# Editing a minibinder against a PadR-family protein

The target is a transcription regulator PadR N-terminal domain-containing protein from Chloroflexota, and the binder is an 83-residue minibinder.

Target sequence: MAWLAAGGPSYMNPFVGLVLSKGGGLLPLYVLHLLWRKPRFGNDIMRELEQRSNGTWASNPGAIYPLLRLLERNGLLRGEWEDADRRTRRIYHLTEQGRQEYLQLKEMMKPGLEEALGVLRELYDELYEKA

Starting binder: MRRRRRRFSEEEYEILRRLALWALIIFEYELEISSDDSEDSRIEIFENVIEVMKGQAERRFGSGADPDDIEEELIELVLDLLQ

The site is mostly helical. Binder helix 1 runs from target E101, L105 and M108 past L71 and N74 to L27, A63 and L67. Binder helix 2 lies beside target P14, F15, L18, P111 and E115.

All structures and binding effects here are computed rather than measured, and may be mistaken. Each variant is made from the incumbent, the best design so far.

## 1. I15L and L21I

In this model, I15L with L21I appears to leave the binder worse at binding the target. On helix 1, binder L21 rests against target N74 and E101, whereas I21 only grazes N74. Position 15 skims target M108 with either side chain. Binder E28 also loses its salt bridge to target R73. Isoleucine's branch near the backbone may fit position 21 poorly. The starting design remains the incumbent.

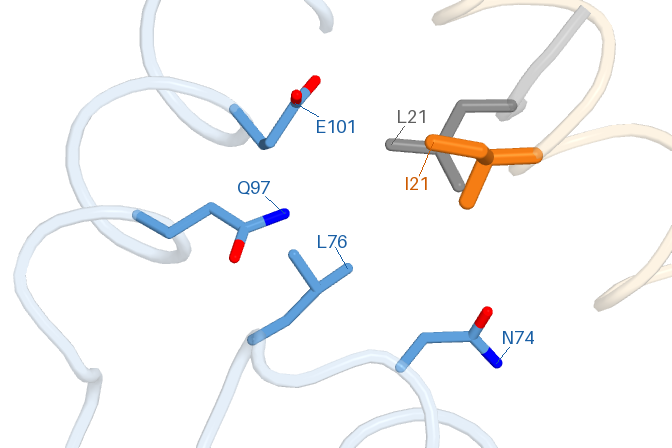
L21I, with the old side chain in gray, the new one in orange, and target N74, L76, Q97 and E101 in blue. In every panel, a dashed line is a polar contact in that particular model; a bond that most other predictions lack is treated as absent in the text.

## 2. E30D and R60N

Predicted binding after E30D and R60N improves. On helix 2, R60 hardly reaches target M108, while N60 sits against it and hydrogen-bonds to its backbone. Binder Q56 gains contact with target M109, and the shorter D30 draws back from target G23. The new hydrogen bond is a plausible cause, though neither edit is tested alone. Both carry forward into the new incumbent.

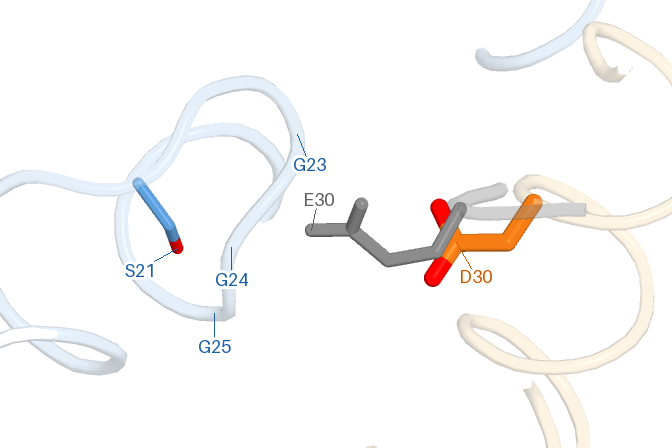
E30D beside target S21, G23, G24 and G25.

## 3. R18I and E51F

Against the target, the R18I and E51F variant is predicted to perform on par with the incumbent. I18 keeps the arginine's contacts with target Q104 and M108 but cannot form its salt bridge to E101. Binder R17 takes up that pairing, which may compensate. F51 meets target P14, as E51 does. Neither edit is kept.

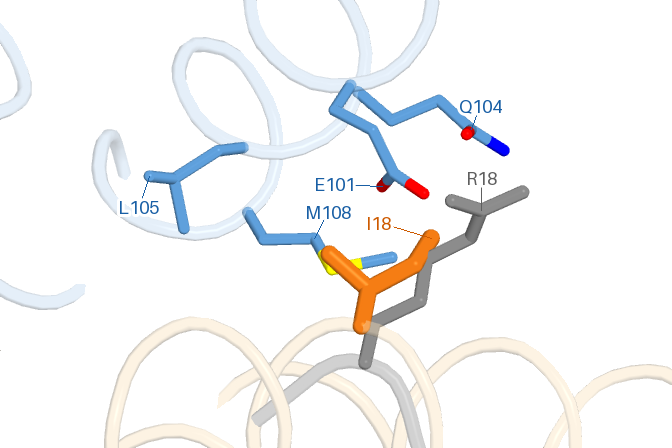
R18I with target E101, Q104, L105 and M108.

## 4. R2T and Q56V

For this binder, R2T with Q56V greatly helps predicted binding. On helix 2, Q56 contacts target M109, while V56 nestles among F15, M108 and M109. A compact nonpolar side chain probably suits this greasy patch better than an amide. Loop position 2 has no lasting target contact before or after, so valine is the likelier contributor, although it is not isolated. This variant becomes the incumbent, with both edits.

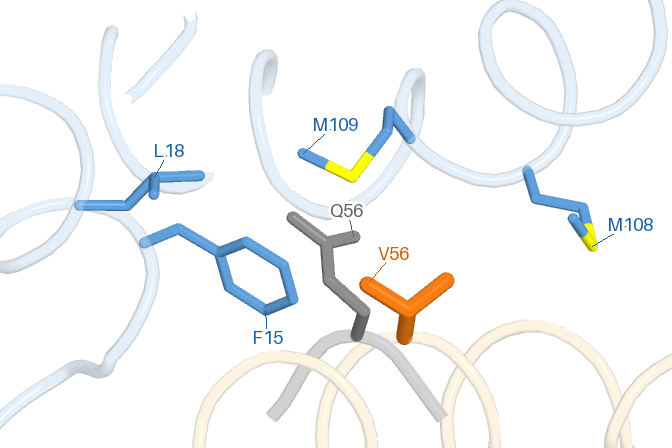
Q56V among target F15, L18, M108 and M109.

## 5. R59I and N60T

The computed effect of R59I and N60T on binding is negative. Binder R59 lies along target F15 and P111 and pairs with E115, whereas I59 touches P14 and P111 and has no charge to offer. T60 loses the hydrogen bond to the target's M108 backbone. Removing these polar links from helix 2 may explain the decline. The incumbent stays.

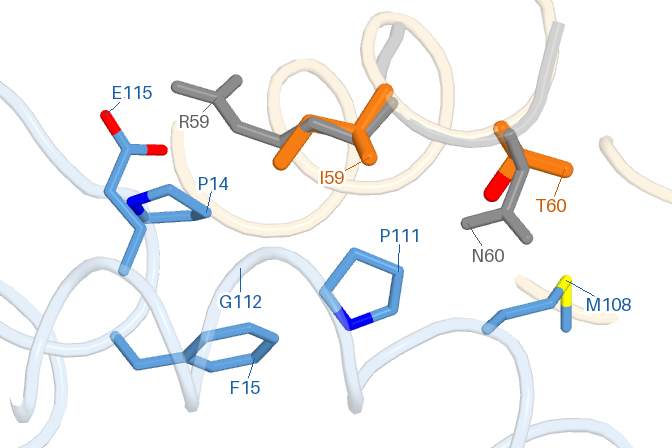
R59I and N60T near target P14, F15, M108, P111 and E115.

## 6. R59G and N60W

In this model, R59G with N60W appears to leave the binder far worse at binding. W60 retains the hydrogen bond to the target's M108 backbone and adds contact with E107, but G59 gives up target F15, P111 and E115. The lost arginine contacts, and glycine's tendency to loosen helices, probably outweigh anything tryptophan adds. Both edits are dropped.

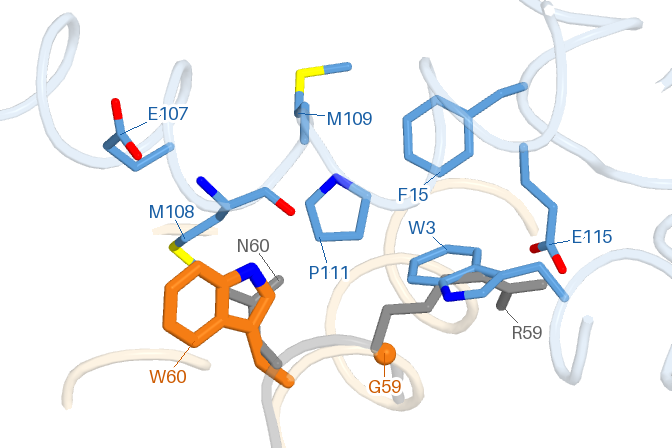
N60W and R59G with target F15, E107, M108, P111 and E115.

## 7. R18Y and I33V

Modelled binding after R18Y and I33V deteriorates sharply. Y18 hydrogen-bonds to the backbone of target E101 and L105 and still lies against Q104 and M108, but the salt bridge to E101 is gone. Binder L21 also loses target E101, while position 33 makes only glancing contact either way. The new hydrogen bonds may be a poor substitute for the charge pair. The incumbent is unchanged.

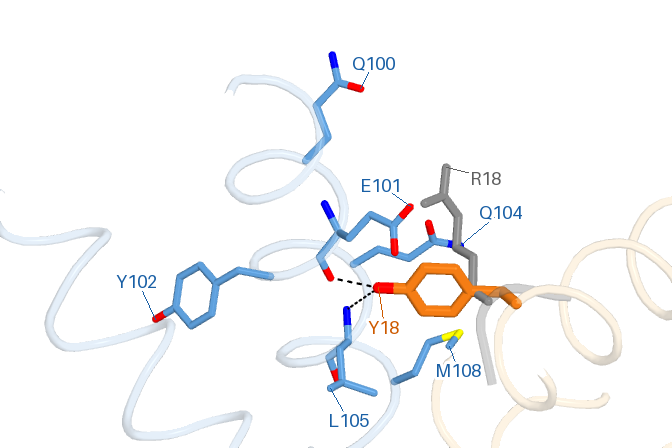
R18Y beside target E101, Q104, L105 and M108.

## 8. L21A and I33E

The L21A and I33E variant is predicted to perform far worse than the incumbent. A21 no longer reaches target N74 or E101, and position 33 trades a faint touch on target G23 for faint ones on S59 and A63. The binder shifts, with I25 leaving target L71 and Y29 leaving target L70. Leucine may help seat helix 1, though the added charge could also disturb it. Neither edit carries forward.

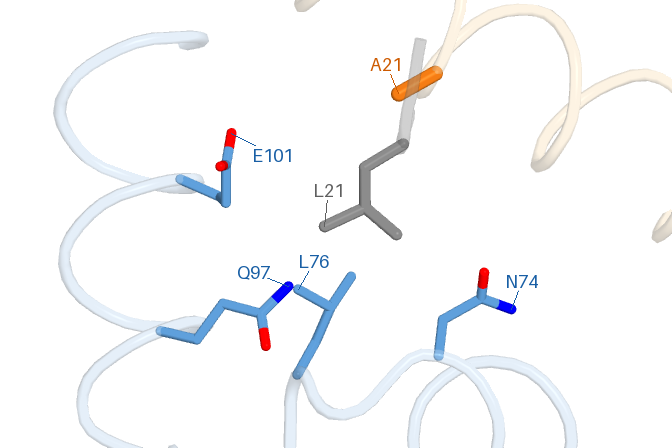
L21A with target N74, L76, Q97 and E101.

## 9. L21R and I25H

For this binder, L21R with I25H severely hinders predicted binding. R21 loses target N74 and only brushes E101. H25 keeps target N74 but exchanges L71 for L70, and binder R18 loses its salt bridge to target E101. Polar side chains seem ill suited to this stretch of helix 1, where the incumbent presents aliphatic ones. The variant is set aside.

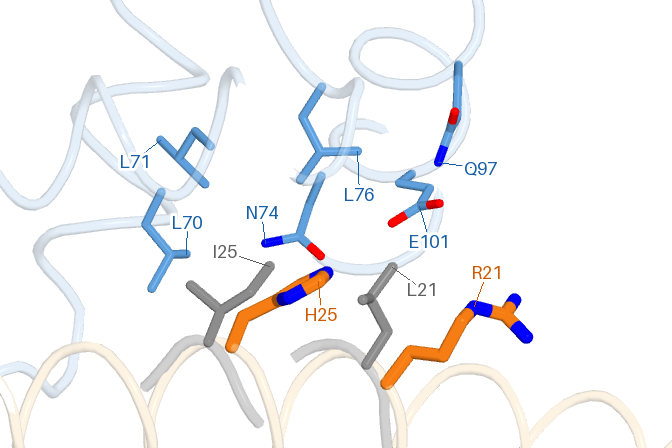
I25H and L21R facing target L70, L71, N74 and E101.

## 10. V52L and G55A

The computed effect of V52L and G55A on binding is neutral. L52 keeps the valine's contact with target L18 and adds F15. A55 settles against target P14 and F15, where glycine only skims F15. The extra packing on helix 2 brings no clear gain, and the contacts do not show why. The incumbent holds.

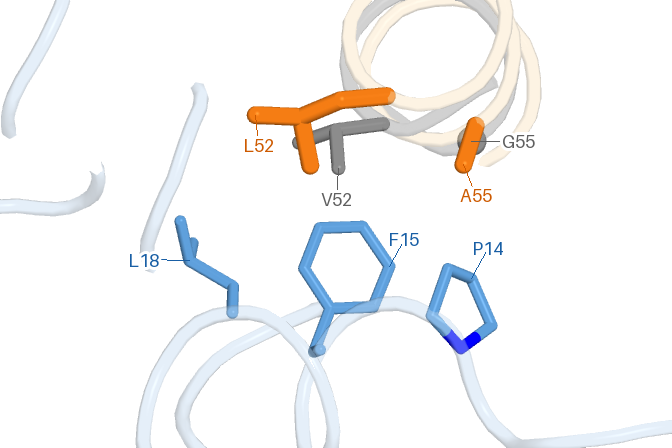
V52L and G55A beside target P14, F15 and L18.

## 11. W22V and Y29L

In this model, W22V with Y29L appears to weaken binding. Binder W22 spans target P28, L32, L76, E101 and L105, of which V22 keeps only L105. Binder Y29 contacts target G24, L27, A63, L67 and L70 and hydrogen-bonds to the A63 backbone, while L29 holds only L67. The smaller side chains probably leave nonpolar surface uncovered. Both aromatics stay in the incumbent.

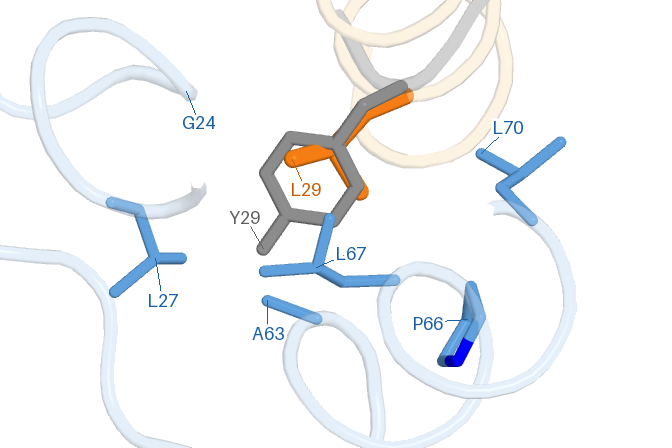
Y29L among target G24, L27, A63, P66, L67 and L70.

## 12. Y29S and N60L

Predicted binding after Y29S and N60L falls steeply. S29 makes only slight contact where tyrosine fills the site, and it lacks the hydrogen bond to target A63. L60 stays against target M108 without bonding to its backbone. Each helix thus loses a polar anchor, which may compound the loss of the ring. Neither edit is kept.

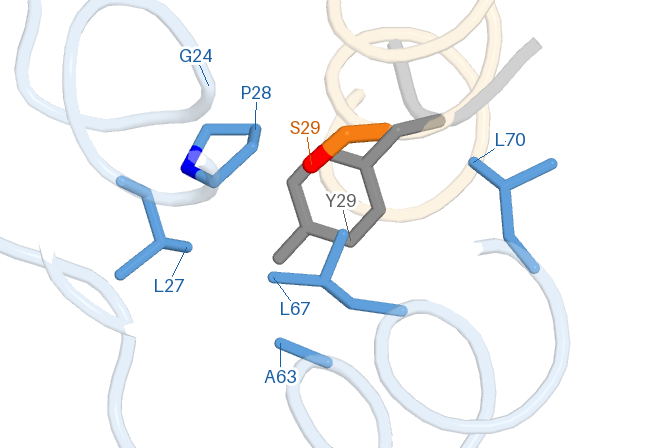
Y29S with target G24, L27, P28, A63, L67 and L70.

## 13. I25L and E28Y

Against the target, the I25L and E28Y variant is expected to perform far worse than the incumbent. L25 keeps target L71 but swaps N74 for L70, which binder position 28 contacts as either glutamate or tyrosine. Binder L21 loses target E101. Crowding around target L70 is possible, but these modest changes do not readily explain so large a drop. The incumbent stands.

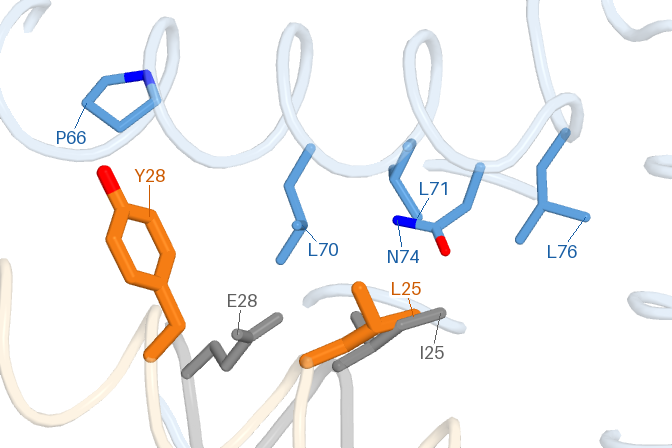
I25L and E28Y near target L70, L71 and N74.

## 14. L24Y and E28N

For this binder, L24Y with E28N is binding-neutral in the prediction. Y24 makes fuller contact with target N74 than leucine does, N28 preserves the glutamate's contact with target L70, and binder W22 gains target L71. A negative charge at position 28 therefore seems dispensable, at least alongside Y24. The edits are not adopted.

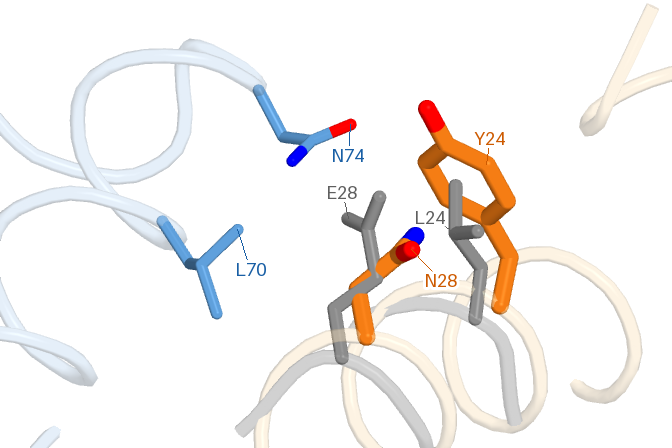
E28N and L24Y beside target L70 and N74.

## 15. I15A and E28F

The modelled effect of I15A and E28F on binding is negative. A15 still meets target M108 and F28 still meets target L70, but their neighbours suffer: binder R18 loses M108 and binder Y29 loses L70. A ring at position 28 may compete for room around that leucine, although the alanine could also contribute. The incumbent stays.

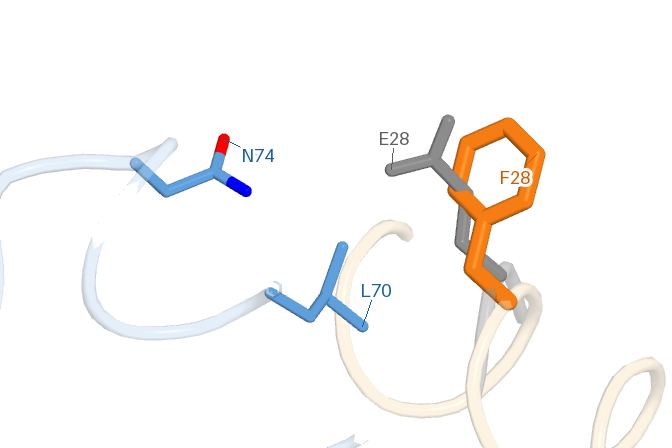
E28F with target L70 and N74.

## 16. L19D and Y29L

In this model, L19D with Y29L appears to leave the binder much worse at binding. Position 19 moves from target M108 to F15 as the binder shifts, and binder I15 and R18 also lose M108. L29 touches target A63, P66, L67 and L70 but lacks the tyrosine's hydrogen bond and its reach to G24 and L27. A carboxylate against nonpolar surface probably adds a desolvation cost. Both edits are discarded.

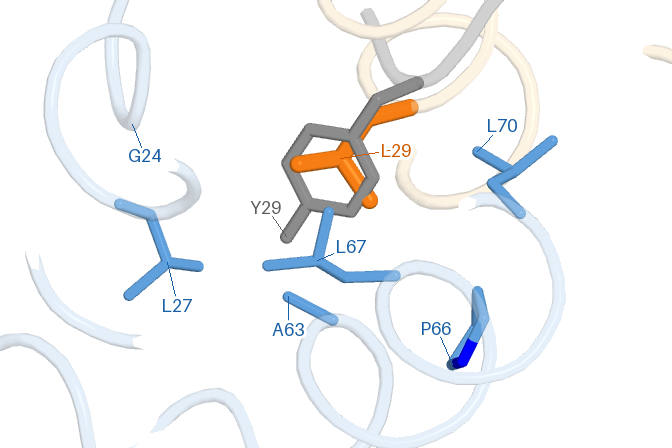
Y29L beside target G24, L27, A63, P66, L67 and L70.

## 17. R18Y and I33F

Computed binding after R18Y and I33F deteriorates greatly. Y18 contacts target E101 and Q104, but loses the salt bridge and M108. F33 gains packing against target G23 and A63, while binder Y29 loses its hydrogen bond to A63. As in variant 7, the missing charge pair is a suspect, though both variants also alter position 33. The incumbent is retained.

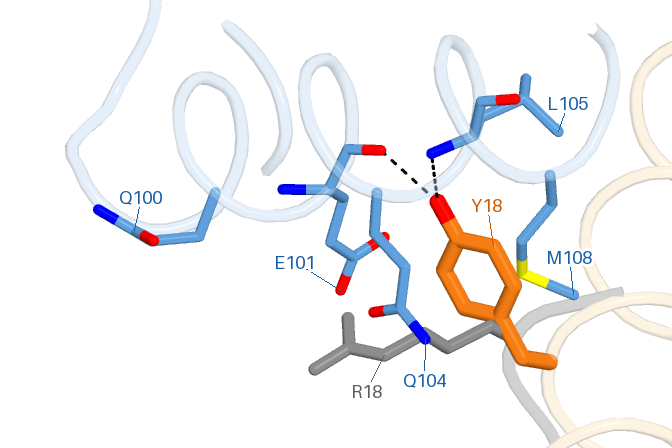
R18Y near target Q100, E101, Q104, L105 and M108.

## 18. I25E and G55A

The I25E and G55A variant is predicted to perform far worse than the incumbent. The binder adopts a different pose, with E25 leaving target L71 and N74 to touch L70 and form a salt bridge with R73. A55 loses even the glycine's light touch on target F15. Since G55A is tolerated in variant 10, the charge at position 25 is the likelier cause. Neither edit is kept.

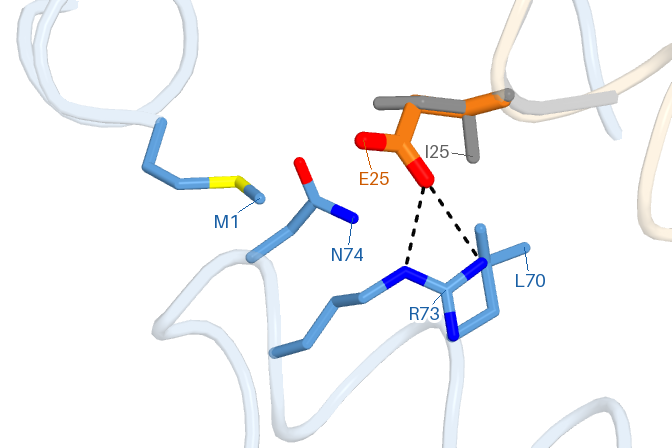
I25E, with the old binder laid onto the new pose, near target L70, R73 and N74.

## The final design and what the target favors

The best design is variant 4, which carries R2T, E30D, Q56V and R60N. It is predicted to bind far better than the start, and its interface is modelled with confidence.

Final binder: MTRRRRRFSEEEYEILRRLALWALIIFEYDLEISSDDSEDSRIEIFENVIEVMKGVAERNFGSGADPDDIEEELIELVLDLLQ

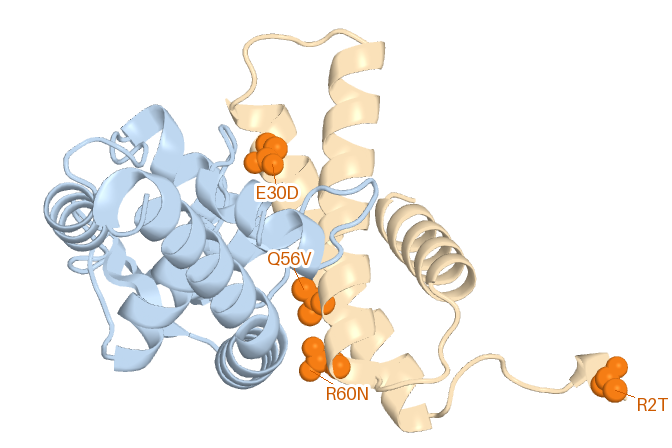
The final complex, with the target in pale blue, the binder in pale orange and the side chains that differ from the start as orange spheres.

Because edits come in pairs, preferences at single positions are inferences. On binder helix 1, the predictions favor large aromatics at 22 and 29: tryptophan spanning target P28, L32 and L105, and tyrosine lying against L27, L67 and L70 while bonding to the A63 backbone. They also favor the aliphatic binder residues L19, L21 and I25, and an arginine placed to pair with target E101, as R18 is.

On helix 2, they favor a compact hydrophobic residue at 56 against target F15, M108 and M109, arginine at 59 to pair with target E115, and asparagine at 60 to bond with the target's M108 backbone. Binder positions 24, 51, 52 and 55 accept the larger side chains tried without predicted gain.

The predictions argue against charged or polar residues at binder positions 19, 21 and 25, rings at 18 or 28, and smaller side chains at 22, 29 or 59. Even swaps between leucine and isoleucine at 21 and 25 accompany losses, so shape appears to matter there as well as hydrophobicity.